The target is the bacterial nitrogen fixation protein NifZ.

Target sequence: MKISRDSDVIEIDKEPVFDYGQKVRSSKNIRNDGTYRGKEIGEILVKKGDIGYVTSIGTFLQQFYIYGVDFYEQGNVVGMKAKELEPIEEESHA

Starting nanobody, numbered sequentially along the chain: QVQLQESGGGLVQAGGSLRLSCAASGSIEDADSAGWYRQAPGKQREFVAISVGDRTRVAGSVKGRFTISRDNAKNTVYLQMNSLEPEDTAVYYCNVIKDWVAYWGQGTQVTVSA

Predicted structure:
Amino acid sequence: MKISRDSDVIEIDKEPVFDYGQKVRSSKNIRNDGTYRGKEIGEILVKKGDIGYVTSIGTFLQQFYIYGVDFYEQGNVVGMKAKELEPIEEESHA
Amino acid sequence: QVQLQESGGGLVQAGGSLRLSCAASGSIEDADSAGWYRQAPGKQREFVAISVGDRTRVAGSVKGRFTISRDNAKNTVYLQMNSLEPEDTAVYYCNVIKDWVAYWGQGTQVTVSA
């Protein structure tokens, strides 16, 4: 059995796919697994289709970016991986 | 735990300027980000500006008119708003992200009259 960890997928040697202030949509339901402070474990943080803005970009395990997204309908800022988000076209910007 | 209090909102004529302040109860130097959002009646909250380290970014709709800055010694985030338009009328919220926890102020009303 392969230990699936920090060497399997390396994203952080490339630019982040989303930038600060970018509007995004969640592609998944996300519940608090205990890492989101101030909320109960198992509480719904994000529903599939929820819309938010990228407010921070961090890294996890020196492998991939974690995007802090403010999902304003729920009022939560949630750390999301790029594969859990889709970009939303809102207006042209450079 | 960080508490945020916005100030500096009010009524202003189109073309005018305002500077919003957001005083934090603790250090913001080590925050992951500090930013401003706004929400007009009947609309979704939208991004206005963000500061991360020495980088800043503003929304396209306010580029060239709004500037975010911060003074870490005073634990304060600023939003300088120039060339205000009626479409900028909203409640403006400051936000600080620290250790993946969002801290929000209660908001300050900005009203831009034609």
């Amino acid at each position: 059995m392969k230990i699936s960890r920090d060497s399997d997928v390396i994203e952080i040697d490339k630019e982040p796919v989303f930038d600060y202030g970018q509007k995004v949509r969640s592609s998944k339901n996300i519940r608090n697994d205990g890492t989101y402070r101030g909320k109960e474990i198992g509480e719904i943080l994000v529903k599939k289709g929820d819309i938010g803005y990228v407010t921070s970009i961090g890294t996890f395990l020196q492998q991939f970016y974690i995007y802090g997204v403010d999902f304003y309908e729920q009022g939560n800022v949630v750390g999301m991986k790029a594969k859990e988000l889709e970009p939303i076209e809102e207006e042209s910007h450079a | 735990q960080v508490q945020l209090q916005e100030s500096g909102g009010g009524l202003v004529q189109a073309g005018g300027s305002l500077r919003l302040s957001c005083a934090a109860s603790g250090s913001i130097e080590d925050a992951d980000s500090a930013g401003w959002y706004r929400q007009a009646p009947g609309k979704q909250r939208e991004f206005v500006a963000i500061s991360v380290g020495d980088r800043t970014r503003v929304a396209g709709s306010v580029k060239g008119r709004f500037t975010i800055s911060r003074d870490n010694a005073k634990n304060t985030v600023y939003l300088q708003m120039n060339s205000l338009e009626p479409e900028d009328t909203a409640v403006y919220y400051c936000n600080v992200i620290k250790d993946w926890v969002a801290y929000w102020g209660q908001g300050t009303q900005v009203t831009v009259s034609a």

All structures and effects on binding here are computed from predictions of the interface, not measured.

## Design 1: p.Gly53Met

In the nanobody's CDR2, Gly53 had no steady contact with NifZ. Predicted affinity rose with methionine, making this the current lead. Met53 packed on target Tyr20, probably giving the ring a useful hydrophobic partner. Neighbouring contacts also rearranged, and binder Asn95 gained a hydrogen bond to target Asp70.

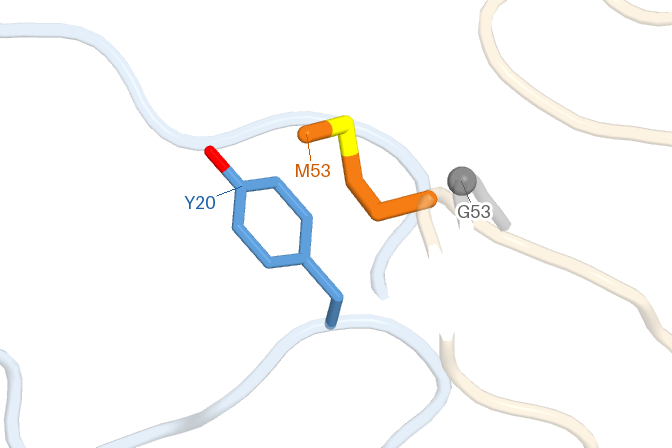
The p.Gly53Met replacement beside target Tyr20, with the old residue gray, the new one orange and the target blue. Only one of the repeated predictions is pictured each time, with dashes for its possible hydrogen bonds; only those that persist from model to model count as bonds in the text.

## Design 2: p.Asn95His

Binder Asn95, in CDR3, hydrogen-bonded to target Asp70. With histidine the modelled interface improved, and the replacement was carried forward. The hydrogen bond remained, so the contacts offered no clear explanation; the larger ring may fit better against the carboxylate.

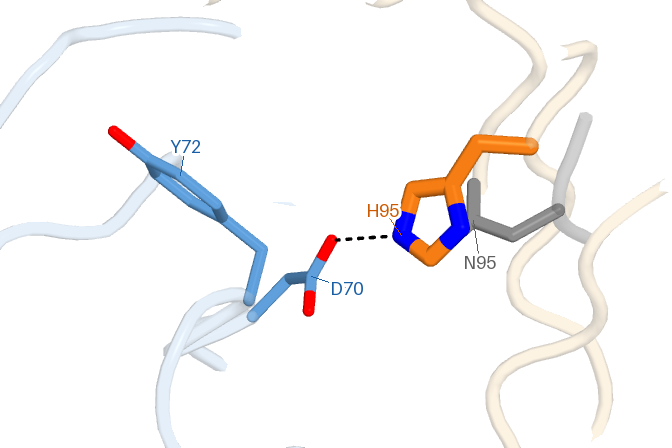
The p.Asn95His replacement with target Asp70 and Tyr72.

## Design 3: p.Arg57Trp

Arg57 of CDR2 hydrogen-bonded to the backbone of target Gly21 and packed on Gly21 and Gln22. The tryptophan variant was expected to be a far weaker binder and was dropped. The complex could not be placed with confidence, perhaps because a rigid indole cannot reach the backbone as arginine does.

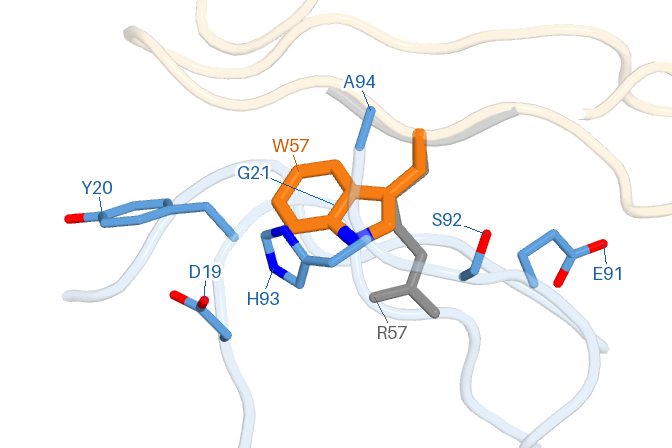
The p.Arg57Trp variant laid onto the earlier pose, near target Asp19, Tyr20 and Gly21.

## Design 4: p.Ile97Val

In CDR3, Ile97 lay against target Asp70 and Val77. Predicted binding improved with valine, and this design became the current lead. Val97 kept those partners and added target Thr55, suggesting that a slightly smaller branched side chain settled more snugly among them.

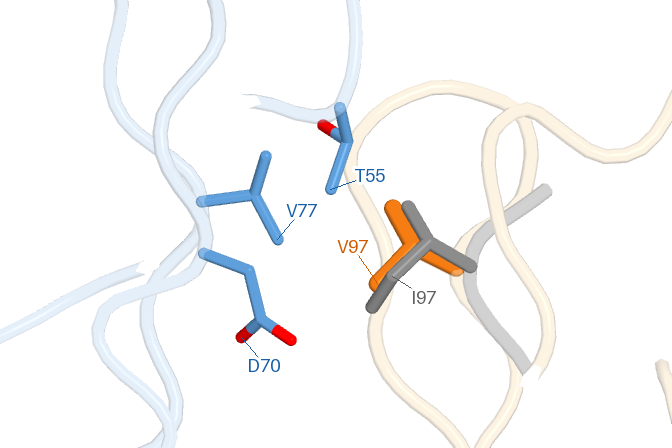
The p.Ile97Val replacement among target Thr55, Asp70 and Val77.

## Design 5: p.Arg57Trp

In the current lead, binder Arg57 formed a salt bridge with target Asp19, hydrogen-bonded to the backbone of Tyr20 and Gly21, and rested on Gly21. Predicted affinity fell sharply with tryptophan, which was again rejected. Trp57 merely packed on target Tyr20, while binder Met53 lost that ring. Aromatic packing apparently could not replace the charge and hydrogen bonds.

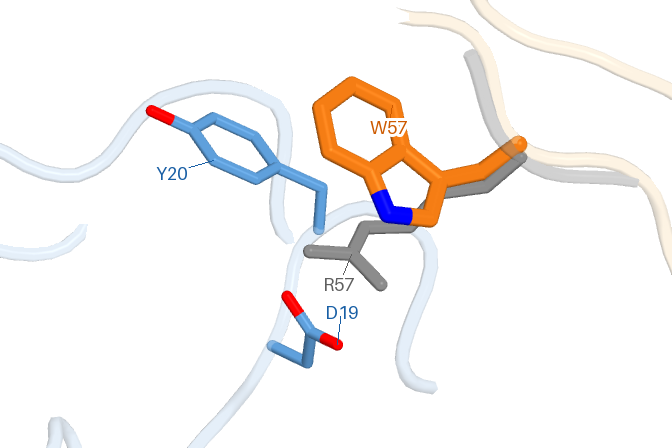
The p.Arg57Trp replacement by target Asp19 and Tyr20, with the old binder laid onto the new pose.

## Design 6: p.Ala34Val

Ala34 in CDR1 made no lasting contact with the target. Valine left predicted binding essentially unchanged and was not adopted. It did not engage NifZ either, which probably explains the indifference.

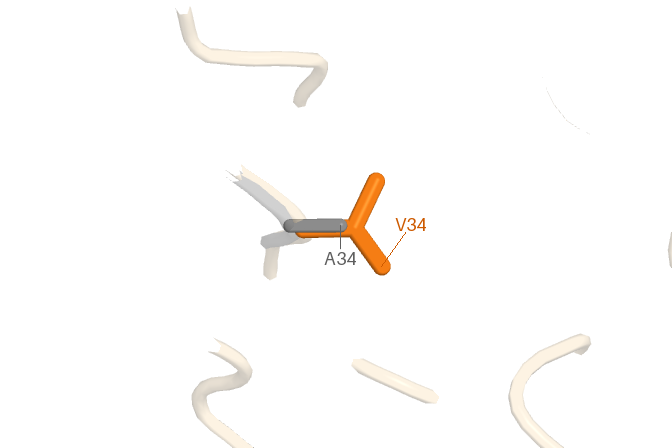
The p.Ala34Val replacement, with no target residue close enough to draw.

## Design 7: p.Arg55Gly

Arg55 of CDR2 paired with the charge of target Asp19 and leaned on Tyr20. With glycine the modelled interface deteriorated severely, so arginine stayed. Gly55 held no steady contact, the pose shifted, and binder Asp32 and Val52 left target Thr55. The arginine seemed to anchor the loop through both its charged tip and its long stem.

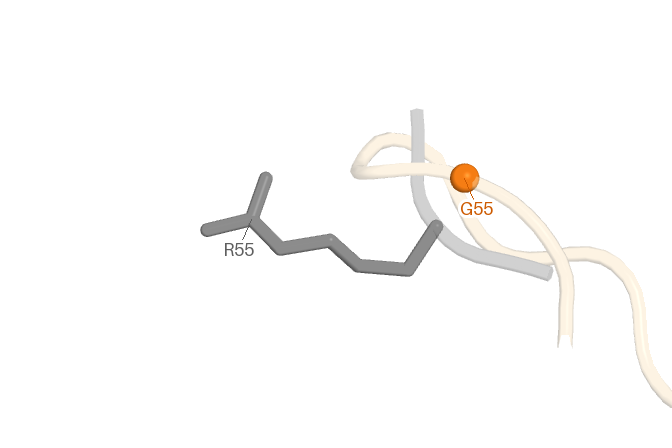
The p.Arg55Gly replacement, with the old binder laid onto the new pose and no target residue near enough to draw.

## Design 8: p.Trp100Leu

Trp100 in CDR3 covered target Gly68, Val77, Val78 and Gly79. Leucine reduced predicted binding and was set aside. It reached only target Val77. Glycines leave a strand's surface open, which likely suits a broad, flat ring better than a short aliphatic group.

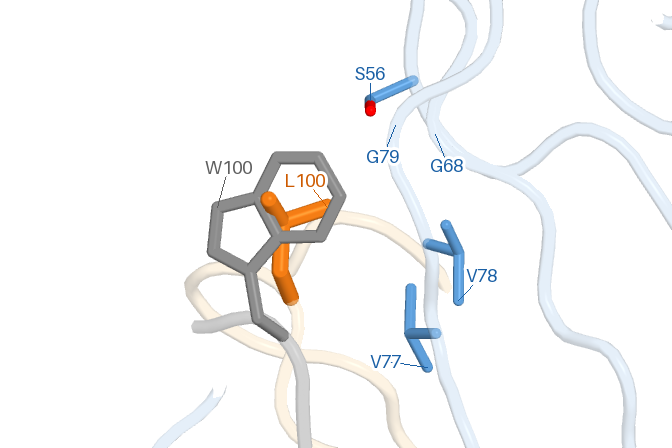
The p.Trp100Leu replacement with target Gly68, Val77, Val78 and Gly79.

## Design 9: p.Arg57Gly

Binder Arg57 linked CDR2 to target Asp19 and the backbone of Tyr20 and Gly21. A much weaker binder was expected with glycine, and the current lead stood. The position lost its contacts, the pose moved, and even binder His95 let go of target Asp70. Since removing bulk fared badly, as adding it had, arginine's polar interactions were probably what mattered.

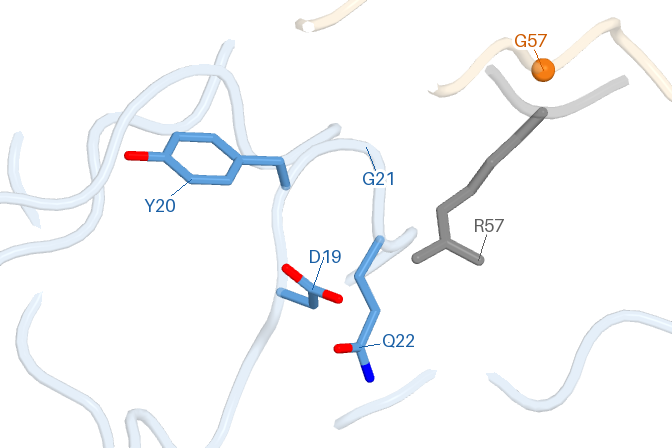
The p.Arg57Gly replacement near target Asp19, Tyr20, Gly21 and Gln22.

## Design 10: p.Val52Ile

Val52 of CDR2 nestled against target Tyr20, Gly21 and Thr55. Predicted affinity fell steeply with isoleucine, so valine was retained. Ile52 still touched target Tyr20 and Thr55 but not Gly21. That small change hardly explains so large an effect, though the site may lack room for an extra carbon.

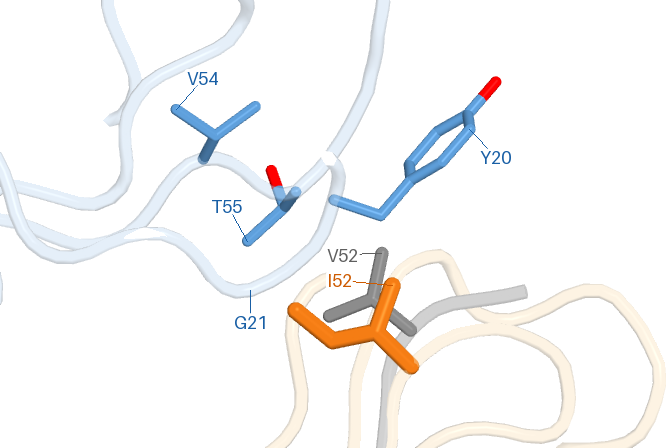
The p.Val52Ile replacement among target Tyr20, Gly21, Val54 and Thr55.

## Design 11: p.Met53Gly

Binder Met53 rested on target Tyr20. Restoring glycine greatly reduced predicted binding, and methionine stayed. The contact with the ring vanished, and new packing of binder Arg55 on target Asp19 did not compensate. This supported the value of covering Tyr20, although glycine may also loosen the loop.

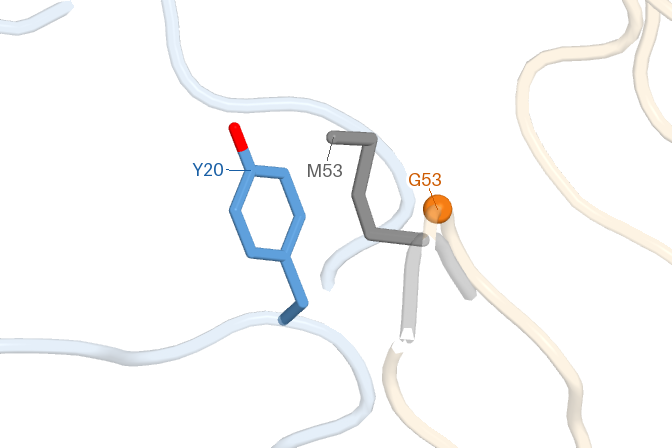
The p.Met53Gly replacement beside target Tyr20.

## Design 12: p.Val97Met

Binder Val97 sat among target Thr55, Asp70 and Val77. The modelled interface deteriorated markedly with methionine, which was discarded. Met97 touched target Ser56 and Val77 in a shifted pose, and binder Asp32 and Ser33 lost target Thr55. The longer chain probably overfilled a site that had already preferred valine to isoleucine.

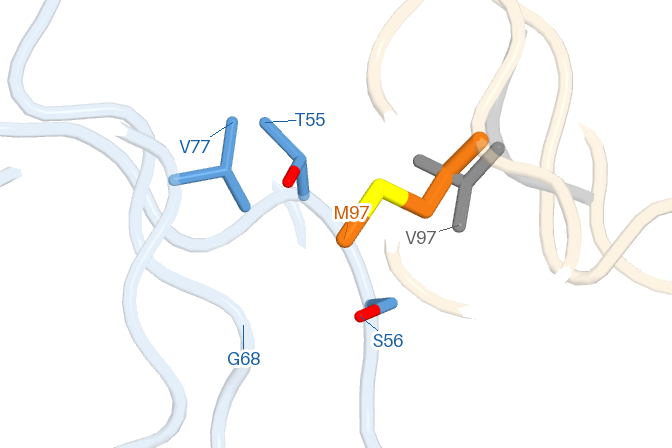
The p.Val97Met replacement near target Thr55, Ser56 and Val77, with the old binder laid onto the new pose.

## Design 13: p.Val52Glu

Binder Val52 made nonpolar contacts with target Tyr20, Gly21 and Thr55. Glutamate gave a large fall in predicted affinity and was not kept. No reliable binding geometry emerged. Extra length, along with the cost of burying a charge, was a plausible cause.

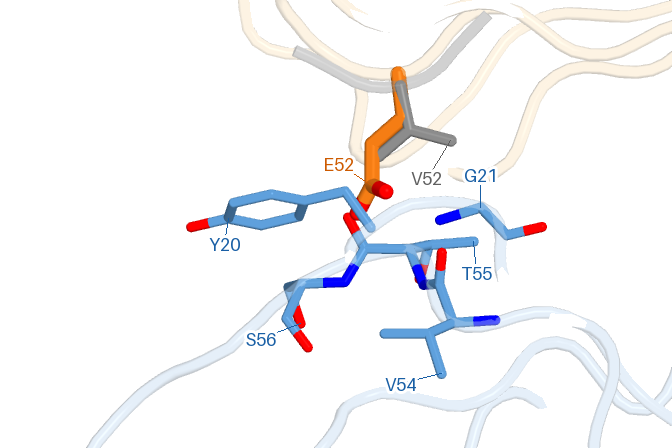
The p.Val52Glu variant laid onto the earlier pose, near target Tyr20, Gly21 and Thr55.

## Design 14: p.His95Asn

In the current lead, binder His95 both hydrogen-bonded to and packed on target Asp70. Returning to asparagine was expected to give a weaker binder, so histidine remained. Asn95 preserved the hydrogen bond but not the packing, suggesting that the ring's added surface was its advantage.

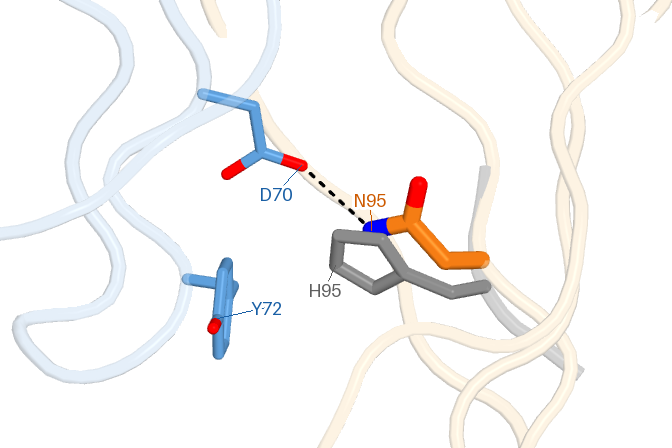
The p.His95Asn replacement with target Asp70 and Tyr72.

## Design 15: p.Val97Asn

The methyl groups of binder Val97 lay between target Thr55, Asp70 and Val77. Predicted binding was strongly reduced with asparagine, leaving the current lead in place. Asn97 hydrogen-bonded to target Thr55 and still met Val77, but neither it nor binder His95 packed on Asp70. The new bond apparently did not repay the loss of a close nonpolar fit.

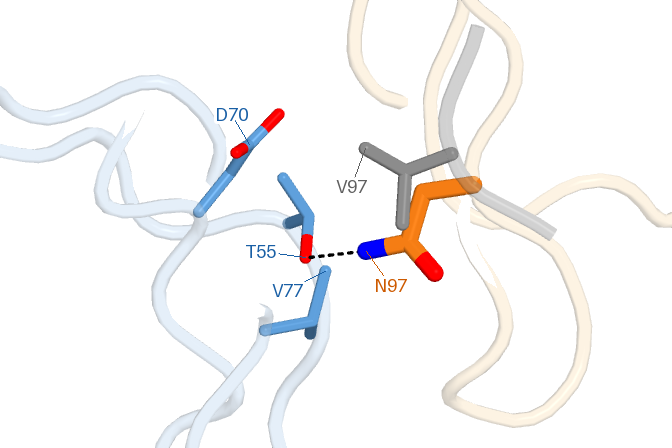
The p.Val97Asn replacement among target Thr55, Asp70 and Val77.

## Design 16: p.Trp100Ile

The indole of binder Trp100 spread over target Gly68 and Val77 to Gly79. With isoleucine, predicted affinity fell, and tryptophan was kept. Ile100 only grazed target Tyr36 and Val77. As with leucine, hydrophobicity without breadth seemed insufficient.

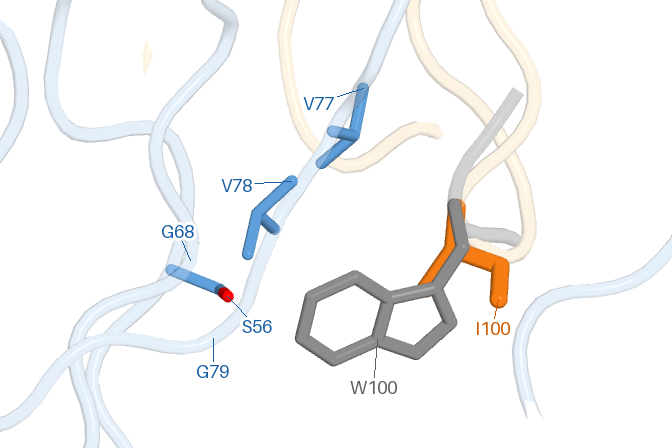
The p.Trp100Ile replacement with target Gly68, Val77, Val78 and Gly79.

## Design 17: p.Val52Tyr

Binder Val52 bridged target Tyr20, Gly21 and Thr55. Tyrosine made the modelled interface deteriorate badly and was rejected. Tyr52 met only target Tyr20, and the pose shifted, with binder Asp32 and Ser33 trading their packing on target Thr55 for hydrogen bonds to Ser56 and the Thr55 backbone. Every replacement tried here was larger than valine, pointing to limited space.

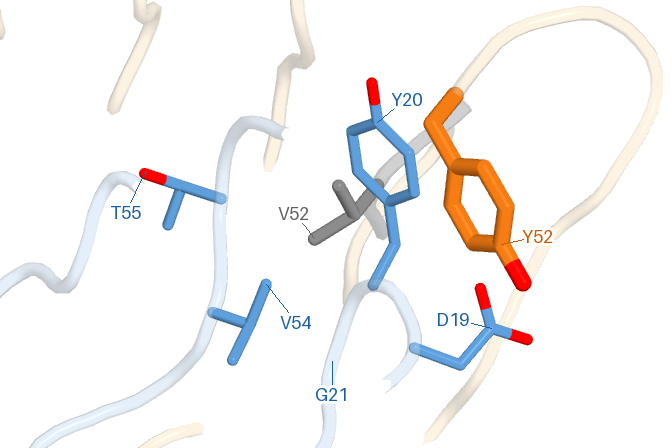
The p.Val52Tyr replacement near target Tyr20, Gly21 and Thr55, with the old binder laid onto the new pose.

## What NifZ wants from a binder

The best overall was design 4, carrying p.Gly53Met, p.Asn95His and p.Ile97Val. Its interface was confidently modelled, and it was expected to be a far stronger binder than the starting nanobody.

Final sequence: QVQLQESGGGLVQAGGSLRLSCAASGSIEDADSAGWYRQAPGKQREFVAISVMDRTRVAGSVKGRFTISRDNAKNTVYLQMNSLEPEDTAVYYCHVVKDWVAYWGQGTQVTVSA

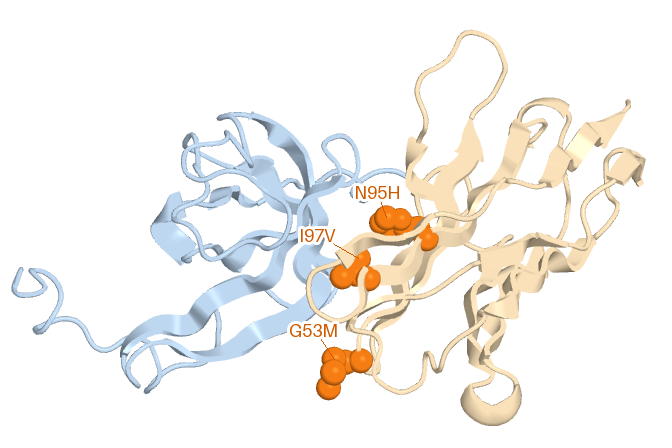
The final complex, with NifZ pale blue, the nanobody pale orange and the replaced side chains as orange spheres.

At the target's Asp19 to Gly21 loop, the predictions favor arginines at binder positions 55 and 57, supplying positive charge and, from Arg57, hydrogen bonds to the backbone. They also favor methionine over glycine at binder position 53, to cover target Tyr20.

On the target's strands, they favor compact valines at binder positions 52 and 97 flanking Thr55, a histidine at 95 that bonds to and packs on Asp70, and a broad tryptophan at 100 over Gly68 and Val77 to Gly79. Binder Asp32, Ser33, Tyr37, Phe47 and Ile50 completed the modelled interface but were never varied.

The predictions argue against losing either arginine, putting larger or polar side chains at 52 or 97, and shrinking Trp100 to an aliphatic residue. Throughout, they favor side chains that fit closely while preserving their neighbours' contacts.